The target is a glutaredoxin domain-containing protein from Bacillaceae.

Target sequence: MSKKDVLIYISSNCQRNNRLLDQLDEWDINYEKKNVTENPEYMKELQGKGIFGTPVTFIDGEPILGMQKSKLKHALGIGKQSFGKN

Starting nanobody binder, numbered sequentially: QVQLVESGGGLVQAGGSLRLSCAASESISSFYIMGWFRQAPGPEREFVATIQIGGGITYYRNSVKGRFTISRDNAKNTVYLQMNNMKPEDTAVYYCAALSDPNKMRESDFDYWGQGTQVTVSS

In silico complex, binder last:
């Protein structure tokens, strides 16, 4: 199983961002986060990519905008296989 | 049938200030992002400033940062653009825009646009 690079841009005081982080945690996904409220340079990074809001999840450099659960699951490979019992 | 109506445009001398208003026909809390774009004579409309309505998070084009301030008044269903220390390069038609889908965040994803208001900065 290849390791995916997961980077998420978030804003403080935004419940939608918190729900996304909770979902990634439930899926046991390791991710790096960049908070645009705490560091405006991170928003400049998004503007350079033509993106004007948060949350945005980059998986191996490819953006998924907002909280698109099905796209996130597909990109992360979650729920594709049944594994043996334990 | 959301309508956005800009006001406050006009002629201003370089170094002066203007405040644009964008009144929405419904509660702005139903939008995810509102913002201002501008078009000068030339091929491309450009981003000026956006505000994420739910958290009040603001974003600015680099050339206007420190001079322009976007804000909102939820009770009045209005977004503002305070433009200070204006320069001739700020001359453009300014458009208010709104984006309702929280899973979209690019310029092409904005669903609603105002008719525009002319801002002219003379030397």
């Amino acid at each position: 199983m290849s390791k995916k690079d997961v980077l998420i841009y978030i804003s403080s005081n935004c419940q939608r961002n918190n729900r996304l982080l909770d979902q990634l945690d439930e899926w046991d996904i390791n991710y790096e986060k960049k908070n645009v409220t705490e560091n405006p340079e991170y928003m400049k990074e998004l503007q350079g990519k033509g993106i004007f809001g948060t949350p945005v999840t980059f998986i191996d450099g490819e953006p998924i905008l907002g909280m698109q659960k099905s796209k996130l699951k597909h990109a992360l490979g979650i729920g594709k296989q049944s594994f043996g019992k334990n | 049938q959301v309508q956005l109506v800009e006001s406050g445009g006009g002629l201003v001398q370089a170094g002066g200030s203007l405040r644009l208003s964008c009144a929405a026909s419904e509660s702005i809390s139903s939008f995810y992002i509102m913002g201002w774009f501008r078009q000068a004579p030339g091929p491309e409309r450009e981003f000026v400033a956006t505000i994420q309505i739910g958290g009040g998070i603001t974003y600015y084009r680099n050339s206007v940062k420190g001079r322009f301030t976007i804000s909102r008044d939820n009770a009045k269903n209005t977004v503002y653009l305070q433009m200070n220390n204006m320069k001739p390069e700020d001359t453009a038609v300014y458009y208010c825009a709104a984006l309702s889908d929280p899973n979209k965040m690019r310029e092409s994803d904005f669903d609603y646009w105002g008719q525009g208001t002319q801002v002219t900065v003379s030397s």

All structures here are model-generated, and all binding effects are predicted by scoring them rather than measured.

## Round 1: Y59K and N103F

Together, Y59K in CDR2 and N103F in CDR3 are predicted to be damaging. Binder Tyr59 originally rests against target Met43 and Gly53, while binder Asn103 hydrogen-bonds to the target's Met67 backbone and touches its Gln68. The variant has no reliable pose, and neither change can be blamed individually. The starting sequence remains the working design.

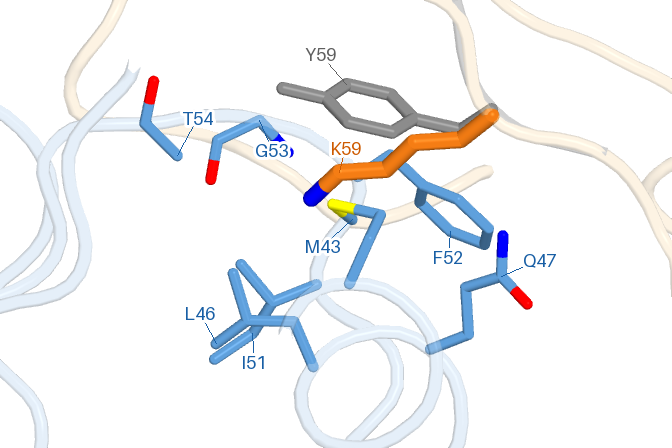
Y59K overlaid on the earlier pose near target Met43, Phe52 and Gly53, with the old side chain gray, the new one orange and target residues blue. Throughout, dashed lines are the polar contacts of just the one model drawn; the description keeps to bonds found in a majority of the models.

## Round 2: Q52M

Q52M in CDR2 is predicted to be tolerated, scoring about the same. Methionine loses glutamine's hydrogen bond to the target's Thr54 backbone and only grazes target Ser11 and Thr54. Binder Arg106 gains contact with target Leu65, which may compensate. The change is not adopted.

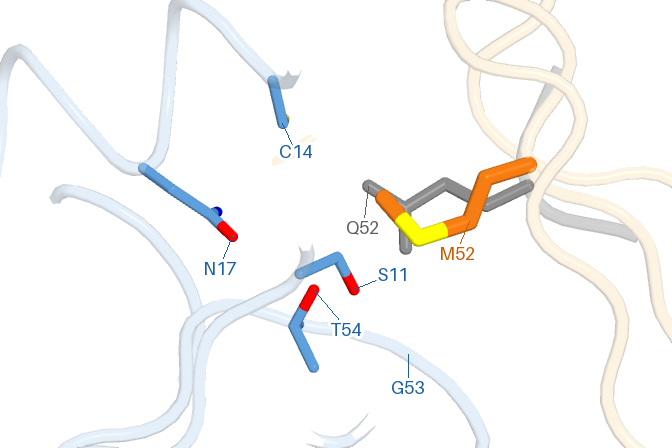
Q52M beside target Ser11, Gly53 and Thr54.

## Round 3: N103H

N103H is inferior by the score and is dropped. Histidine can form hydrogen bonds, but its ring may fit poorly where asparagine meets the target's Met67 backbone. The binder's placement is too uncertain to confirm this.

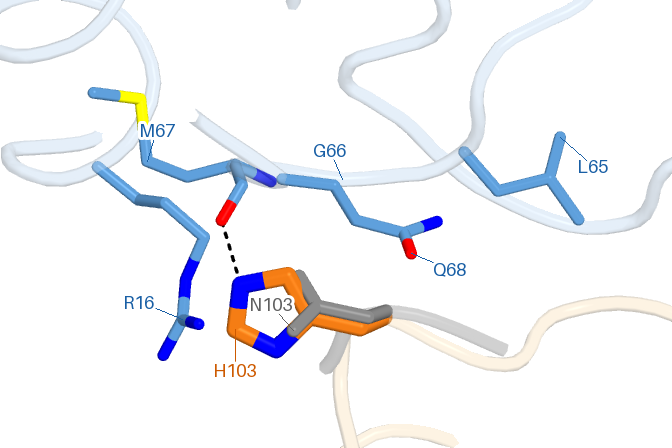
N103H near target Arg16, Met67 and Gln68.

## Round 4: N103G

The prediction for N103G is damaging, so Asn103 stays. Glycine leaves no side chain to engage target Met67 or Gln68, and it may loosen CDR3. No dependable pose emerges.

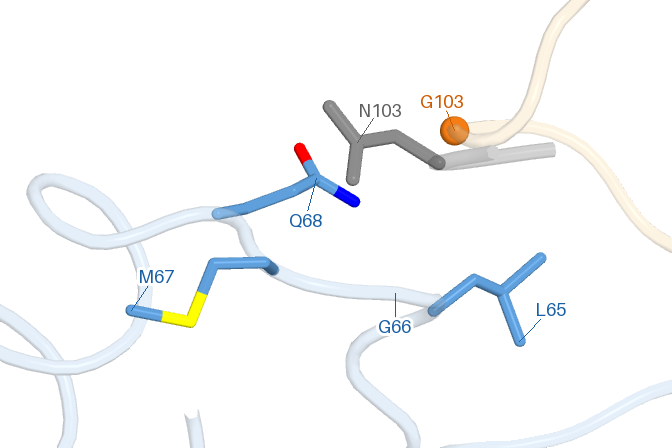
N103G beside target Gly66, Met67 and Gln68.

## Round 5: Y59I

Y59I is predicted to be advantageous and enters the working design. Isoleucine keeps tyrosine's contact with target Met43 and exchanges target Gly53 for Gln47 and Phe52. A compact, branched hydrocarbon probably fits this largely nonpolar patch better than a broad aromatic ring.

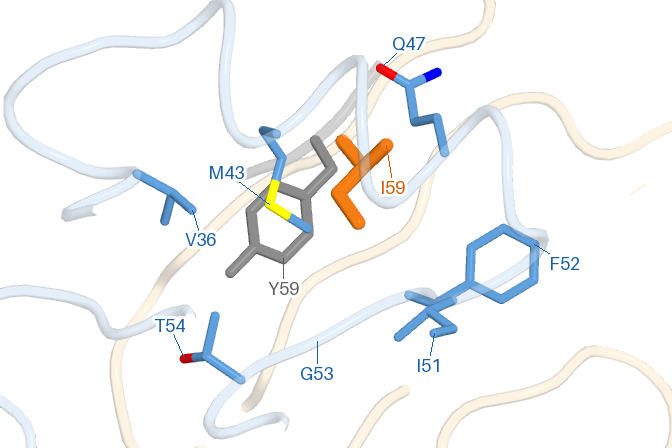
Y59I among target Met43, Gln47 and Phe52.

## Round 6: N103Q

By the score, N103Q is far inferior, and it is discarded. Glutamine retains asparagine's amide but adds a methylene, possibly overshooting the target's Met67 backbone. Without a trustworthy pose, this remains an inference.

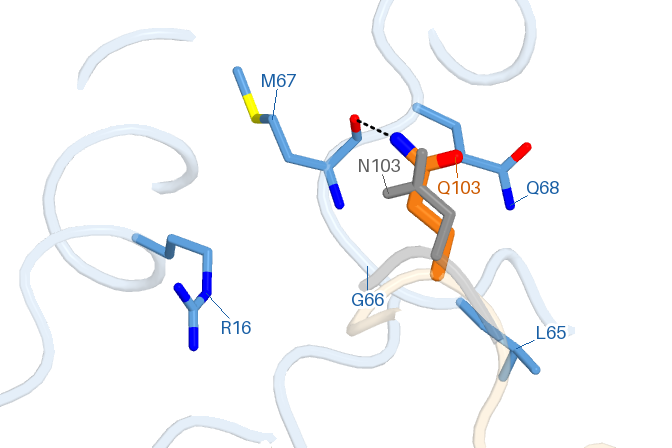
N103Q near target Arg16, Met67 and Gln68.

## Round 7: N103I

N103I is predicted to be severely damaging and is not kept. Isoleucine is close to asparagine in size, but its side chain cannot hydrogen-bond to target Met67. The model again fails to settle on a pose, suggesting that both polarity and shape matter here.

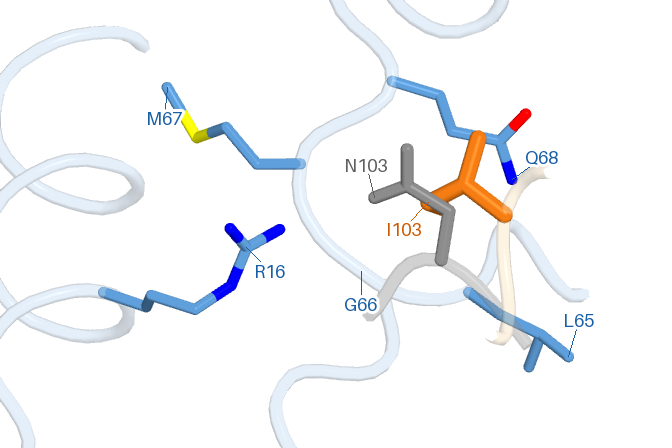
N103I superimposed on the earlier pose near target Arg16, Met67 and Gln68.

## Round 8: G54D

G54D in CDR2 is far superior by the score and joins Y59I in the working design. The glycine has no persistent contact with the target, whereas aspartate lies against target Cys14 and hydrogen-bonds to the backbone of target Gln15. This is the start of a helix, where exposed backbone NH groups commonly welcome a carboxylate, which may explain the gain.

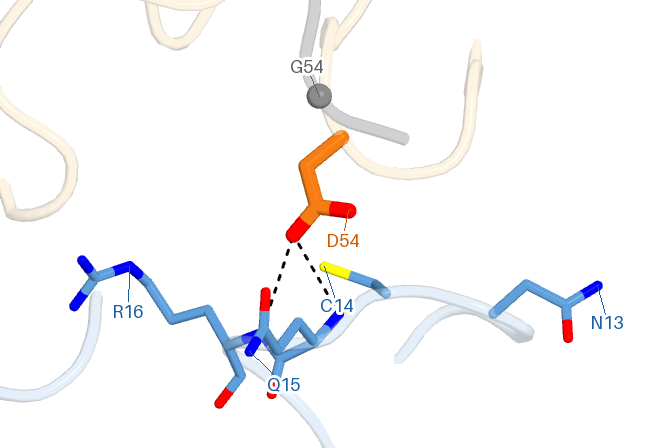
G54D beside target Asn13, Cys14, Gln15 and Arg16.

## Round 9: R106N

A damaging effect is predicted for R106N in CDR3, and it is rejected. Arginine hydrogen-bonds to the backbone of target Lys49, while the shorter asparagine bonds to that of target Gly50. The substitute bond seems not to replace arginine's reach or charge.

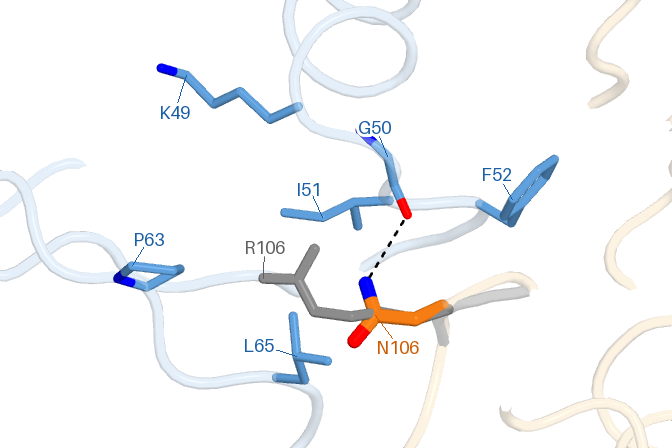
R106N near target Lys49, Gly50 and Ile51.

## Round 10: D54A

D54A is predicted to be highly damaging, so binder Asp54 is retained. Alanine holds neither target Cys14 nor Gln15. Binder Tyr32, Ile33 and Ile57 also lose contact with target Arg16, Phe52 and Val36, respectively. The aspartate appears to steady the surrounding interface in a way that a methyl group cannot.

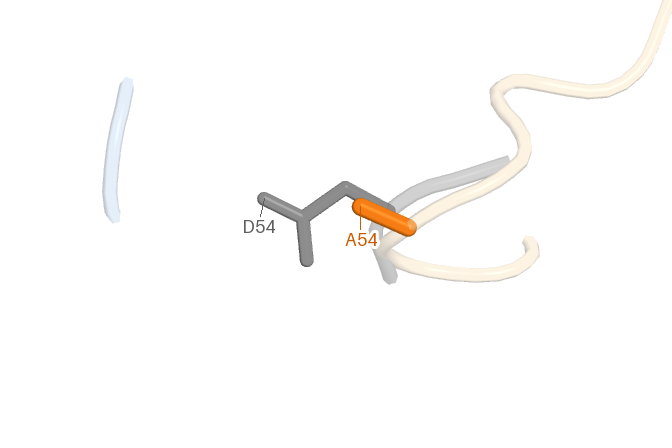
D54A with the old binder overlaid on the new pose, and no target residue close enough to be drawn.

## Round 11: D54G and G55S

The CDR2 pair D54G and G55S is far inferior by the score and is set aside. The restored glycine gives up aspartate's contacts with target Cys14 and Gln15. Binder Gly55 brushes target Ser12 and Asn13, and its replacement merely skims target Ser11. Binder Tyr32 also leaves target Arg16, and binder Glu107 leaves target Phe52. Given round 8, losing aspartate could suffice to explain the result, and the serine's own effect is unresolved.

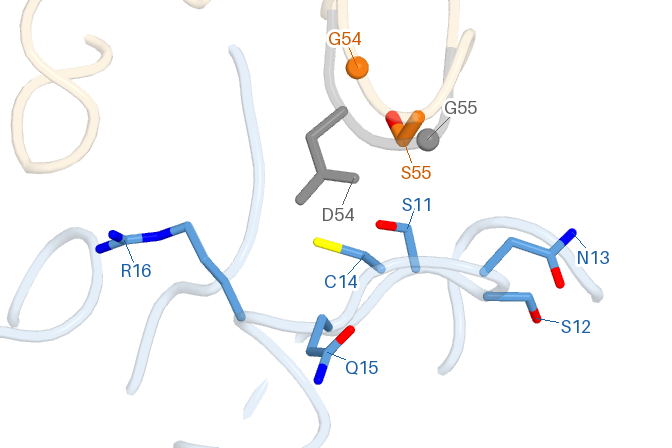
D54G and G55S near target Ser11, Asn13, Cys14 and Gln15.

## Round 12: I33V

I33V in CDR1 is predicted to be damaging and goes no further. Isoleucine presses against target Phe52, which the smaller valine hardly reaches. Binder Phe110 picks up contact with that ring, but binder Tyr32 loses target Arg16 and binder Met105 loses target Ile51 and Pro55. Removing one methylene may thus shift how the neighboring loops sit.

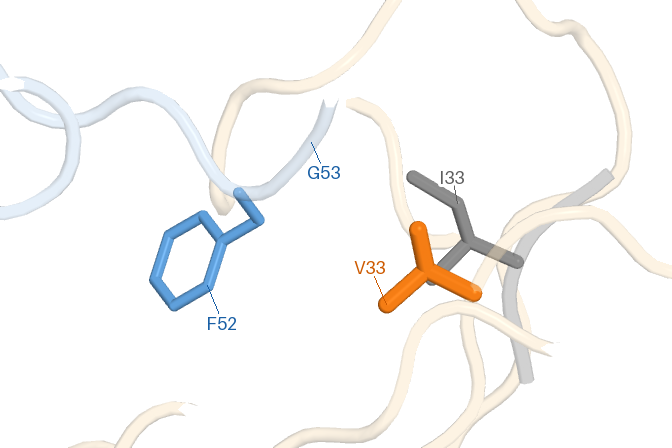
I33V beside target Phe52 and Gly53.

## Round 13: R106F

The score rates R106F inferior, and arginine stays. Phenylalanine lies against target Gly50, Ile51 and Leu65 but forfeits the hydrogen bond to the target's Lys49 backbone. Taken with round 9, this suggests a preference for a long hydrogen-bond donor.

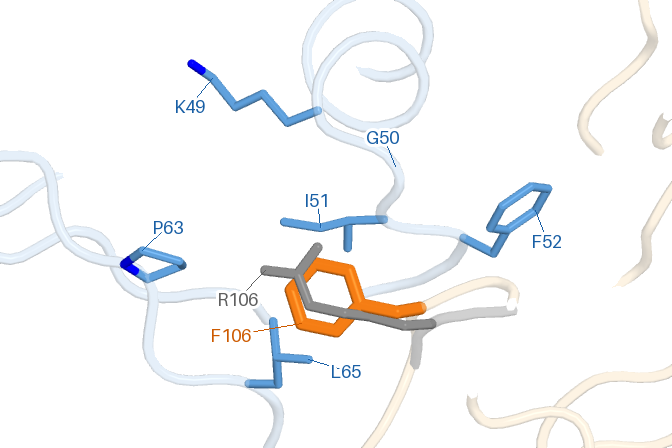
R106F near target Lys49, Gly50, Ile51 and Leu65.

## Round 14: P102D

P102D in CDR3 is predicted to be damaging and is left out. Aspartate preserves proline's contact with target Arg16 and adds a salt bridge to it, so the contacts do not explain the result. Proline's rigidity may help shape the loop.

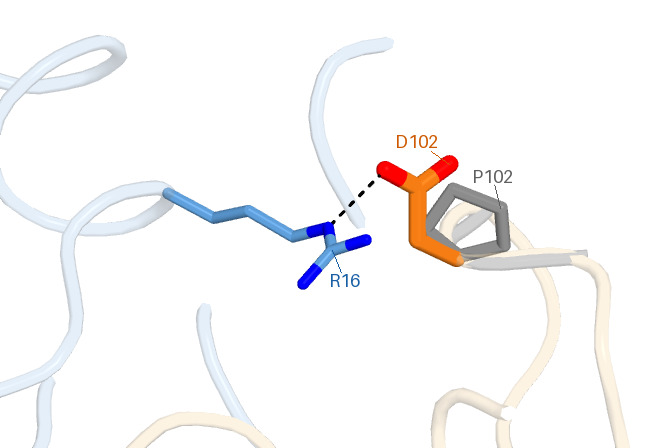
P102D beside target Arg16.

## Round 15: N103D and E107L

Combined, N103D and E107L in CDR3 are superior by the score, and both enter the working design. Aspartate, shaped much like asparagine, keeps the hydrogen bond to the target's Met67 backbone and the contact with its Gln68, and adds a salt bridge to target Arg16. Leucine touches target Phe52 as glutamate did, offering the ring a nonpolar partner, although binder Ile33 and Thr50 lose contact with it. Either change could help, and neither is tested alone.

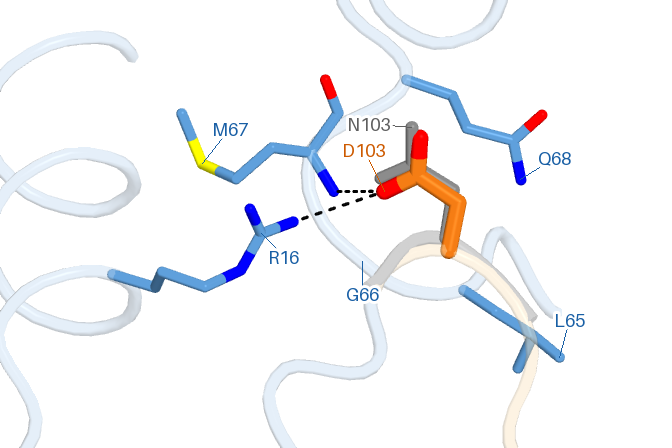
N103D near target Arg16, Met67 and Gln68.

## Round 16: I59R

For I59R, the predicted effect is strongly damaging, and isoleucine is kept. Arginine still touches target Met43 and Gln47 but trades side-on contact with target Phe52 for a hydrogen bond to its backbone. Binder Ile57 loses target Val36. Other shifts look helpful: binder Phe37 and Phe110 reach target Phe52, binder Phe47 reaches target Gln47, and binder Lys65 no longer sits near the like-charged target Lys44. The contacts therefore explain little, though placing a charge in a largely nonpolar patch is plausibly costly.

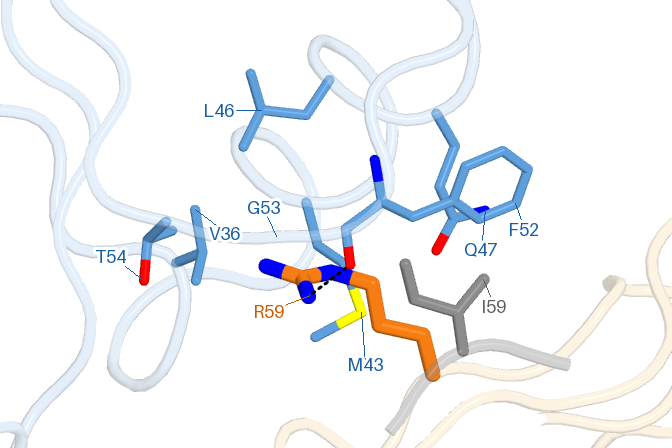
I59R among target Met43, Gln47 and Phe52.

## Final design

The best design overall, from round 15, carries G54D, Y59I, N103D and E107L. It is far superior to the start by the score, and its interface is predicted with confidence.

Final sequence: QVQLVESGGGLVQAGGSLRLSCAASESISSFYIMGWFRQAPGPEREFVATIQIDGGITIYRNSVKGRFTISRDNAKNTVYLQMNNMKPEDTAVYYCAALSDPDKMRLSDFDYWGQGTQVTVSS

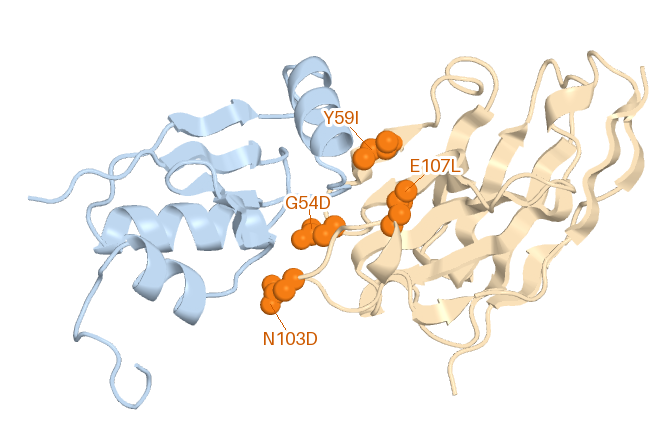
The whole final complex, with the target pale blue, the binder pale orange and side chains that differ from the start as orange spheres.

The predictions favor nonpolar side chains around target Phe52, supplied by binder Phe47, Ile59 and Leu107. Binder Met105, never varied, spans target Ile51, Gly53, Thr54, Pro55 and Leu65 and forms a backbone hydrogen bond with target Phe52. Binder Tyr32 and Gln52 hydrogen-bond to target Thr54, although methionine is tolerated in place of the glutamine.

Around this core, the predictions favor precisely placed polar groups. Binder position 54 prefers aspartate beside target Cys14, though its bond to target Gln15 is not evident in the final model. Binder position 103 suits asparagine or aspartate at the target's Met67 backbone, and position 106 suits arginine reaching the target's Lys49 backbone.

The predictions argue against glycine or alanine at binder position 54, arginine at 59, and longer, cyclic, nonpolar or absent side chains at 103. They also disfavor shortening binder Ile33 or exchanging binder Pro102 for aspartate, even with the salt bridge it brings.